# An antibody Fv at the surface of a VOC domain-containing protein

The target is a bacterial VOC domain-containing protein, and the binder is an antibody Fv. Every structure and binding outcome here comes from computation, with nothing measured.

Target: MSTPVISGDGIFSHIFIGAADLQKSVAFYDAALGALGIKNLGPFNNGWVLFGREKPAFIIARPGNGEAPSSNGVTIGFAAATPAEVDAFHAAGLAAGGIDEGQPGARGHLPGAYAAYLRDPAGNKVCSYTFV

Starting design: VH: QVQLQQSDAELVKPGASVKISCKASGYIYDGIEMHWVKQKPEQGLEWIGYIILSNDNTKYNEKFKGKATLTADKSSSTAYMQLNSLTSEDSAVYFCKMTGLGYWGQGTTLTVSS VL: DIVMTQSQKFMSTSLGNRVSVTCKASQNVKGGLAWFQQKPGQSPKTLIYSADVRNSGVPDRFTGSGSGTDFTLTINNVQSEDLAEYFCQQSYSDTHTFGGGTKLEIK

Co-folded model of the target and the binder:
Amino acid sequence: MSTPVISGDGIFSHIFIGAADLQKSVAFYDAALGALGIKNLGPFNNGWVLFGREKPAFIIARPGNGEAPSSNGVTIGFAAATPAEVDAFHAAGLAAGGIDEGQPGARGHLPGAYAAYLRDPAGNKVCSYTFV
Amino acid sequence: QVQLQQSDAELVKPGASVKISCKASGYIYDGIEMHWVKQKPEQGLEWIGYIILSNDNTKYNEKFKGKATLTADKSSSTAYMQLNSLTSEDSAVYFCKMTGLGYWGQGTTLTVSS
Amino acid sequence: DIVMTQSQKFMSTSLGNRVSVTCKASQNVKGGLAWFQQKPGQSPKTLIYSADVRNSGVPDRFTGSGSGTDFTLTINNVQSEDLAEYFCQQSYSDTHTFGGGTKLEIK
């Protein structure tokens, strides 16, 4: 039995990230998160774009202060049900303008984890993982 | 993906009330707003207000307070708009519209005629 | 209320041309701006949301641009099916307001 190192706990109500080019970021997340069953829920108020499964939980917007987005040192992980979903997340994100930050596969310091990493069009680091 | 189906056209007398329905089918996320919009012939679109289907919270355009009452039935994913004390100025096509993906109902024509 | 102004009520063009429909807000609405297309006898259809994001299924010849108070819908390579009225709408404030509309006619 693998011991999970990182697992969901429900402590976030939502995650909010910045986009430099909103159209490109939306296209990237439509593809990458769509592979995980996470849907584009459309706009909200001042041009936020909402994503979620059952509830809005992940938000993309232009930074409110008009500056370029910055998230150095942040990694946002999206839960996947299977290694196949992790593979699809990575492939779909690459095809939609993402940059590879870690091929799908096991992670040596995270027993039982199967994960993949991408940079979105604004340079935000994201990953998807599941436990096998 | 989401479809909005509105009730049939209504012909009513001045002073009456009418209740227009808007049934959503397909995926609806928690917290989504159902908006209502009025369009008179040869005129623009006028926002009436919204209701949040999950908790019945409402917001009204001040112009329509007292004229319109928005309600919802969560179990059937149906929103309702009741228009009271009808006059010829209320004759219009009324649309429901969900936020998010921007889906619109087909419209319900209301004719107030003596 | 935030007033949305579409200064051109009517526009005429020819097939294949490029047209721009403008929308000006009385206050800064940031990116809370959508564009709708309403063809004769039909309900409105969302073309652009969040100022410049195309809705699913909308051809890439439709583009949205602008921010703050000045917004533009550009239609490249105008087709016969683009005969419609075009509305902007702000959702930045709690009272959502619409522009007066721009009717596009094709010569």
């Amino acid at each position: 039995m693998s011991t999970p190192v990182i697992s969901g706990d429900g402590i976030f109500s939502h995650i909010f990230i910045g986009a430099a080019d909103l159209q490109k970021s939306v296209a990237f997340y439509d593809a990458a998160l769509g592979a995980l069953g996470i849907k584009n829920l459309g706009p909200f108020n001042n041009g936020w774009v909402l994503f979620g499964r059952e509830k809005p939980a992940f938000i993309i917007a232009r930074p409110g202060n008009g500056e370029a987005p910055s998230s150095n040192g942040v990694t946002i992980g999206f839960a996947a049900a299977t290694p196949a979903e992790v593979d699809a997340f990575h492939a779909a994100g690459l095809a939609a303008g993402g940059i590879d930050e870690g091929q799908p596969g096991a992670r040596g310091h995270l027993p039982g984890a199967y994960a993949a990493y991408l940079r979105d069009p604004a340079g935000n680091k994201v990953c998807s993982y599941t436990f096998v | 993906q989401v479809q909005l189906q509105q009730s049939d056209a209504e012909l009513v007398k001045p002073g009456a009330s009418v209740k227009i329905s808007c049934k959503a089918s397909g995926y609806i996320y928690d917290g989504i707003e159902m908006h209502w919009v009025k369009q008179k012939p040869e005129q623009g679109l006028e926002w009436i207000g919204y209701i949040i289907l999950s908790n019945d919270n409402t917001k009204y355009n001040e112009k329509f307070k007292g004229k319109a009452t928005l309600t919802a039935d969560k179990s059937s994913s149906t929103a309702y708009m009741q228009l009271n004390s009808l006059t010829s100025e209320d004759s219009a096509v009324y649309f429901c519209k969900m936020t998010g993906l921007g889906y619109w109902g087909q419209g319900t024509t209301l004719t107030v005629s003596s | 209320d935030i007033v949305m102004t579409q200064s051109q009520k009517f526009m005429s063009t020819s097939l294949g041309n490029r047209v721009s429909v403008t929308c000006k807000a009385s206050q800064n609405v940031k990116g809370g701006l959508a564009w709708f297309q309403q063809k004769p006898g039909q309900s409105p259809k969302t073309l652009i949301y969040s100022a410049d994001v195309r809705n699913s299924g909308v051809p890439d010849r439709f583009t949205g641009s602008g921010s703050g108070t000045d917004f533009t819908l550009t239609i490249n390579n105008v087709q016969s099916e683009d005969l419609a009225e075009y509305f902007c709408q702000q959702s930045y404030s709690d009272t959502h307001t619409f522009g007066g509309g721009t009717k596009l006619e094709i010569k």

Numbering runs sequentially along each chain, without an antibody scheme. Residues marked heavy or light are the binder's.

The starting design lies across the target's strands and a neighboring helix. Heavy Y27, Y29 and D30, in CDR-H1, meet target K39, L41 and the R53–P56 loop. Light Y49 and S50 rest on the strands, while light D52, V53 and R54 reach target R62 and the helix residues L22, Q23 and V26. Light S91 and Y92, in CDR-L3, meet the target's turn at N45 and N46.

## 1. Light D52E

With light D52E in place, the binder is predicted to outbind the starting design. The longer CDR-L2 side chain keeps the salt bridge to target R62 and now packs against target L22. That reach plausibly outweighs its new proximity to the like-charged target D21 and the loss of contacts from heavy D30 and light S50. This mutant becomes the running best.

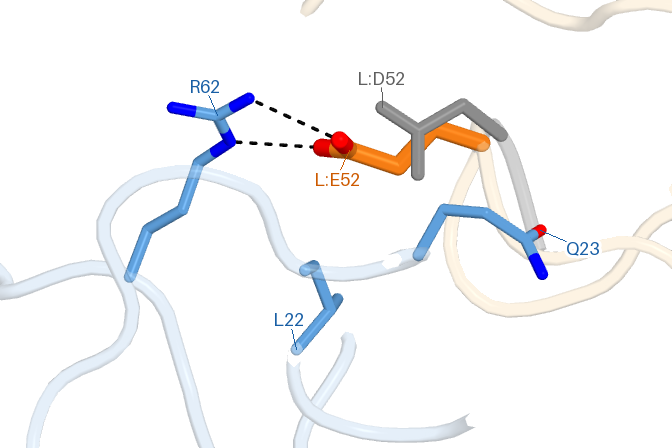
Light D52E beside target L22, Q23 and R62, with the old side chain gray, the new one orange and target residues blue. Dashes in these pictures mark polar contacts in a single prediction; a bond that most other predictions lack is treated as absent in the text.

## 2. Heavy Y29A/L101P with light V53L

Heavy Y29A/L101P with light V53L sharply decreases the predicted affinity. No reliable pose emerges. Alanine removes the ring that lay against target L41 and P56, proline constrains CDR-H3 beside target N40 and G42, and leucine adds bulk against the target helix. Any of these could be responsible.

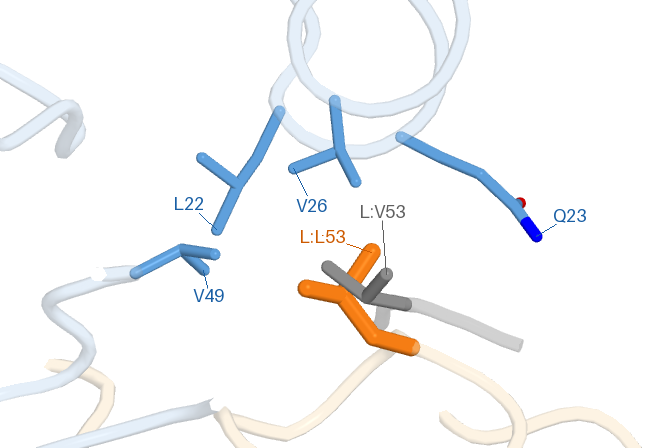
Light V53L with target L22, Q23, V26 and V49.

## 3. Light E52F/V53L/R54Y

The modelled interface for light E52F/V53L/R54Y is likely far worse than that of the running best. The mutant cannot be placed with confidence. Phenylalanine gives up the salt bridge to target R62, and the swaps together reshape the CDR-L2 stretch that meets target L22, Q23 and V26. Their separate effects are unknown.

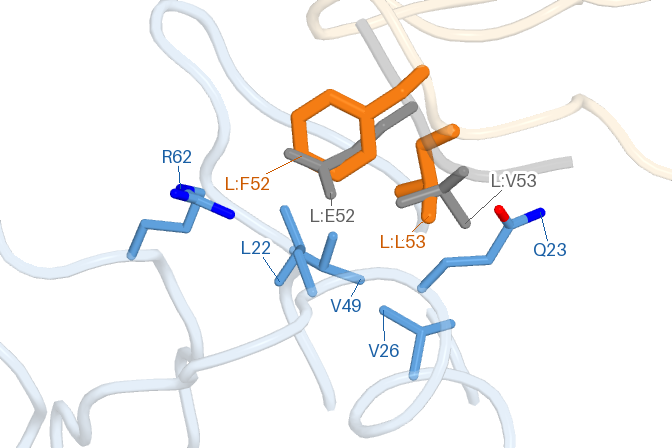
Light E52F/V53L with target L22, Q23, V26, V49 and R62.

## 4. Heavy L101Y

For the binder carrying heavy L101Y, predicted association is strongly disfavored relative to the running best. Leucine packed against target N40 and G42, whereas tyrosine yields no dependable complex. CDR-H3 may lie too close to this strand to accommodate a large, rigid ring.

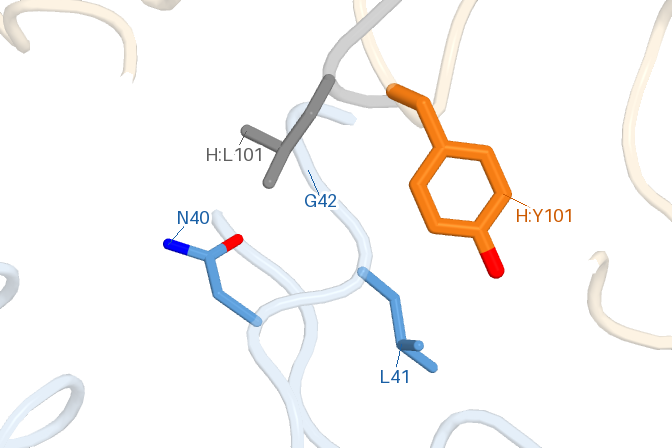
Heavy L101Y with target N40, L41 and G42.

## 5. Light Y49N

There is reason to expect that light Y49N makes binding much weaker. This framework tyrosine hydrogen-bonds to target N40 and packs on target P43 and V49. Asparagine is polar too, but probably too short to do either job, and the pose becomes uncertain.

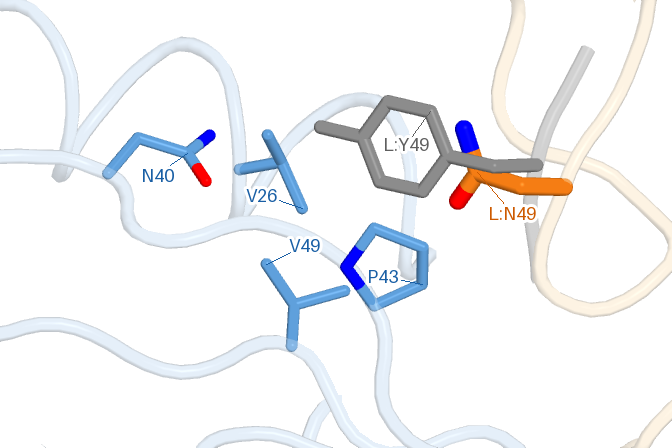
Light Y49N with target V26, N40, P43 and V49.

## 6. Heavy Y29F with light G31D/E52D

With heavy Y29F and light G31D/E52D, the binder is predicted to fall far short of the running best. No convincing pose remains. Heavy 29 loses its hydroxyl, and light 52 returns to the shorter starting aspartate. Light G31, whose backbone bonded to that of target N46, acquires a charged side chain. Crowding there is possible but unproven.

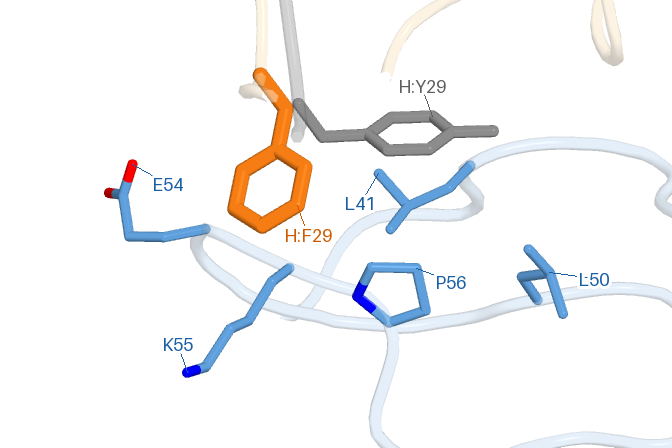
Heavy Y29F, laid onto the earlier design's pose, with target L41, L50, E54, K55 and P56.

## 7. Light Y49F

Light Y49F greatly decreases the computed affinity. Phenylalanine retains the ring that packed on target P43 and V49, yet the binder finds no settled position. Since only the hydroxyl is removed, the hydrogen bond to target N40 appears central to this tyrosine's role.

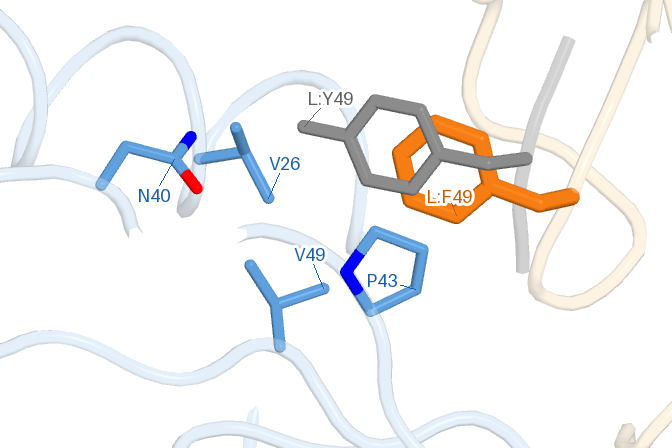
Light Y49F with target V26, N40, P43 and V49.

## 8. Heavy L101N with light K30E

The predicted interface for heavy L101N with light K30E is likely better than that of the running best. Glutamate in CDR-L1 packs against target N46, as lysine did, and adds a hydrogen bond, a natural pairing of carboxylate and amide. Heavy N101 only grazes target N40 and G42, and a backbone bond between heavy D30 and target E54 is present. Neither swap can be credited alone, and both are carried forward.

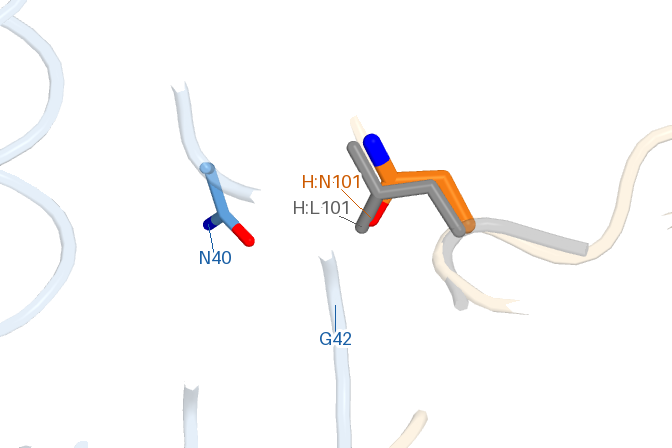
Heavy L101N with target N40 and G42.

## 9. Light Y92Q

For the binder carrying light Y92Q, computed association is disfavored relative to the running best. Glutamine trades the ring's packing on target N46 for a hydrogen bond, while heavy Y27 gains contact with target L41. In these surroundings, the polar contact apparently does not repay the lost packing.

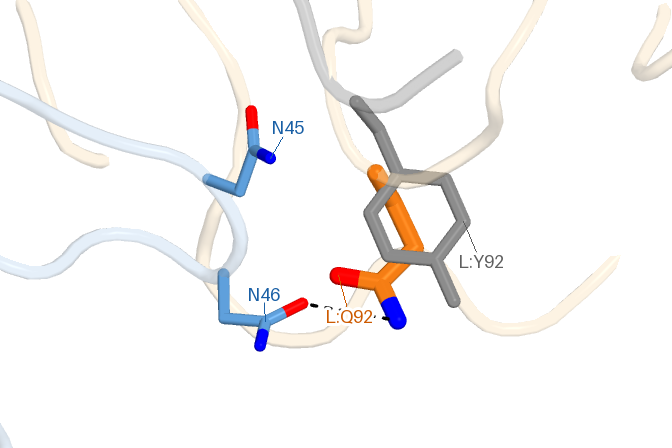
Light Y92Q with target N45 and N46.

## 10. Heavy N101Q with light G32Q

Heavy N101Q with light G32Q is expected to make binding much weaker. The complex has no trustworthy pose. Light G32 bonded backbone to backbone with target N46, a close approach that a side chain could disturb. Heavy 101 also lengthens beside target N40 and G42, so the cause is unresolved.

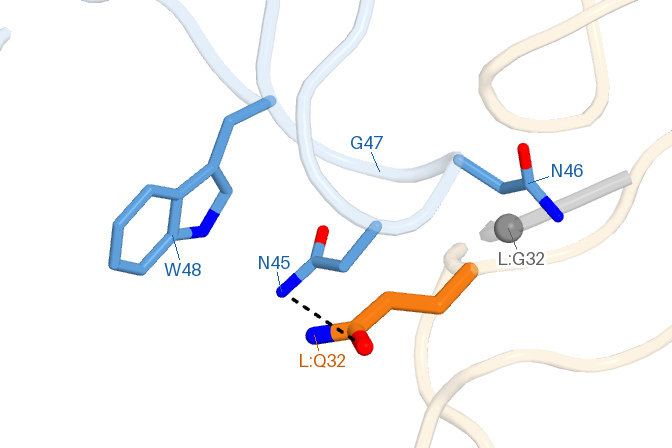
Light G32Q with target N45, N46, G47 and W48.

## 11. Heavy Y27R with light E30W/G32E

With heavy Y27R and light E30W/G32E, the binder is predicted to underperform the running best by a wide margin. Its placement is uncertain. Arginine replaces a ring that packed on target K39 and bonded to the backbone of target R53, bringing positive charge toward both. The light swaps remove the carboxylate bonded to target N46 and add bulk at that turn.

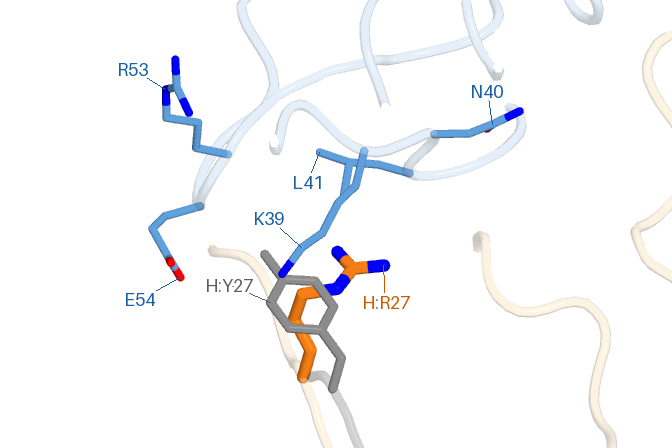
Heavy Y27R with target K39, N40, L41, R53 and E54.

## 12. Heavy Y27H with light G32S/Y92L

Heavy Y27H with light G32S/Y92L greatly lowers the predicted affinity. Histidine packs on target E54, giving up the tyrosine's contacts with target K39 and R53. Light S32 bonds to the backbone of target N46 and G47, and light L92 still packs on that asparagine. However, light E30 loses its hold on target N46, and heavy D30 its bond to target E54. The new contacts seem a poor exchange.

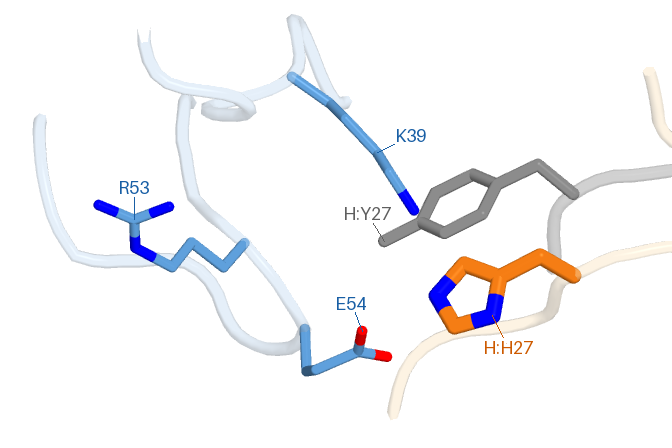
Heavy Y27H with target K39, R53 and E54.

## 13. Heavy N101G with light E30K

The modelled interface for heavy N101G with light E30K is likely far worse than that of the running best. No credible pose is found. Lysine removes the carboxylate that bonded to target N46, but earlier designs docked with that lysine. Glycine may therefore contribute by loosening CDR-H3.

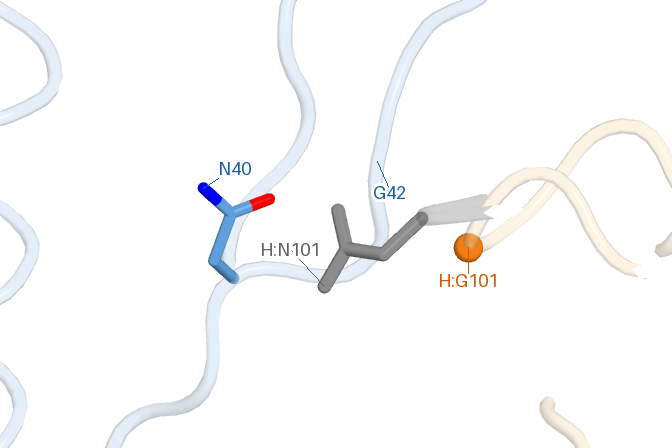
Heavy N101G with target N40 and G42.

## 14. Heavy N101I with light Y92V

For the binder carrying heavy N101I and light Y92V, predicted association is less favorable than for the running best. Isoleucine only brushes the target strand from N40 to P43. Valine still packs on target N46, though it offers less surface than tyrosine, and light R54 loses packing on target Q23. These shifts do not single out a cause.

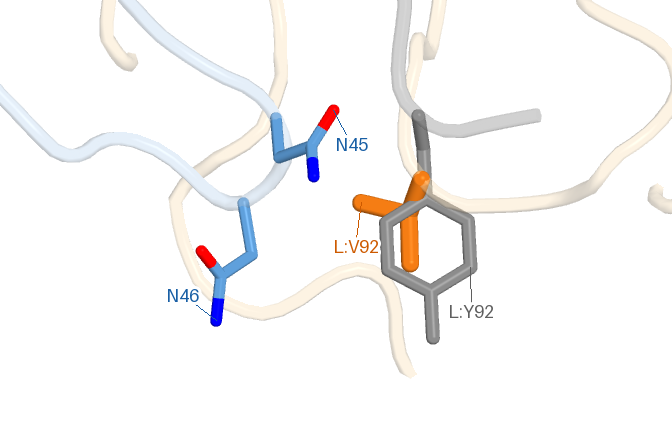
Light Y92V with target N45 and N46.

## 15. Heavy G100S with light G32S/S91T

There is reason to expect much weaker binding from heavy G100S with light G32S/S91T. The pose is left undefined. Heavy G100 skimmed target L41, G42 and P43, while light G32 and S91 bonded to the backbone of target N46 and N45, respectively. Each swap enlarges a small residue near the target's main chain, which suggests crowding.

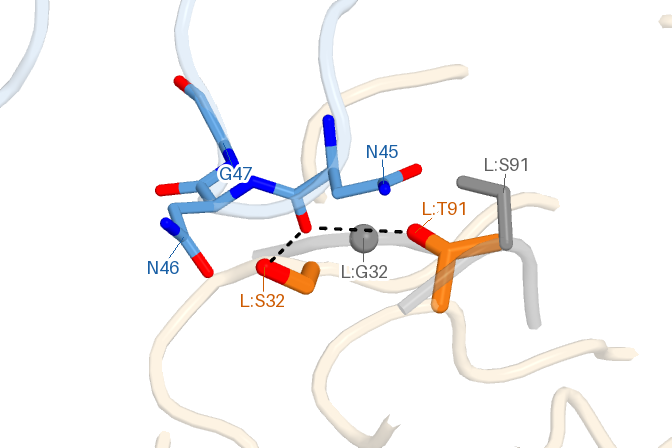
Light G32S/S91T with target N45, N46 and G47.

## 16. Light Y92Q/S93N/H96R

With light Y92Q/S93N/H96R in place, the binder is predicted to outbind the running best. Light 93 and 96 previously had no lasting target contact. Now arginine reaches far enough to hydrogen-bond to target N45, which light N93 grazes. Light Q92 and S91 bond backbone to backbone with target N46, as heavy G100 does with target P43.

Heavy Y27 leaves target K39 and bonds to the backbone of target E54, while heavy D30 and light G31 lose backbone bonds. Because light Y92Q alone was unfavorable, the gain presumably depends on one or both companions. All three swaps are kept.

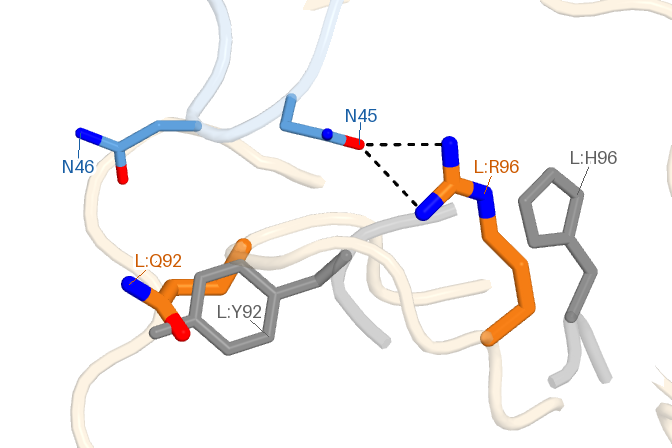
Light Y92Q/H96R with target N45 and N46.

## 17. Heavy Y29F

Heavy Y29F leaves the predicted affinity about the same. Phenylalanine packs on target L41 and P56 just as tyrosine does, so the hydroxyl seems dispensable. This also points toward the light swaps as the trouble in mutant 6. The running best keeps its tyrosine.

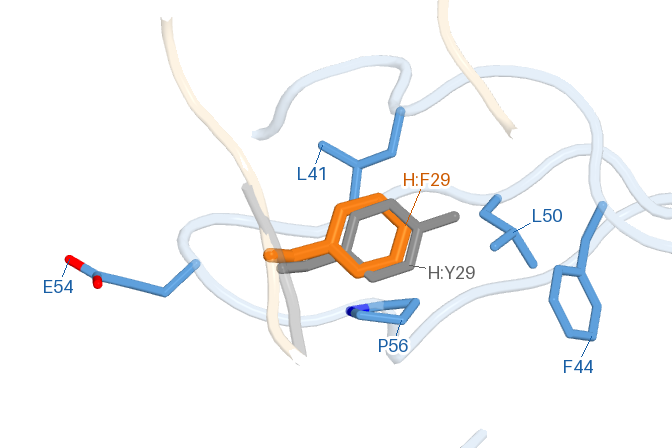
Heavy Y29F with target L41, F44, L50, E54 and P56.

## The resulting design

The best design overall is mutant 16, carrying heavy L101N and light K30E/D52E/Y92Q/S93N/H96R. It is predicted to bind far better than the start, with moderate confidence in its modelled interface.

Final design: VH: QVQLQQSDAELVKPGASVKISCKASGYIYDGIEMHWVKQKPEQGLEWIGYIILSNDNTKYNEKFKGKATLTADKSSSTAYMQLNSLTSEDSAVYFCKMTGNGYWGQGTTLTVSS VL: DIVMTQSQKFMSTSLGNRVSVTCKASQNVEGGLAWFQQKPGQSPKTLIYSAEVRNSGVPDRFTGSGSGTDFTLTINNVQSEDLAEYFCQQSQNDTRTFGGGTKLEIK

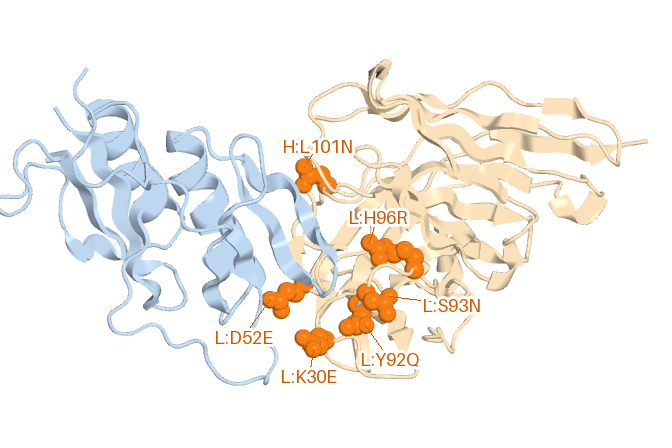
The whole final complex, with the target pale blue, the binder pale orange and side chains that differ from the start as orange spheres.

## What the target asks of a binder

On the target's strands, the predictions favor tyrosine at light 49, supplying both a ring and a hydroxyl. Heavy 29 can use either tyrosine or phenylalanine against target L41 and P56. Near the helix, they favor glutamate at light 52, long enough to reach both target R62 and L22, with light V53 packing alongside.

At the target's N45–N46 turn, the favored design offers a polar network: glutamate at light 30, arginine at light 96, and the backbone of light 91 and 92. Glutamine at light 92 is favored only in company with light N93 and R96.

The predictions argue against removing the hydroxyl at light 49 or placing tyrosine at heavy 101, where the best design has asparagine. More tentatively, since these positions changed only in combinations, they favor keeping heavy Y27 and the small residues at light 31, 32 and 91 and heavy 100, where the two backbones can approach closely.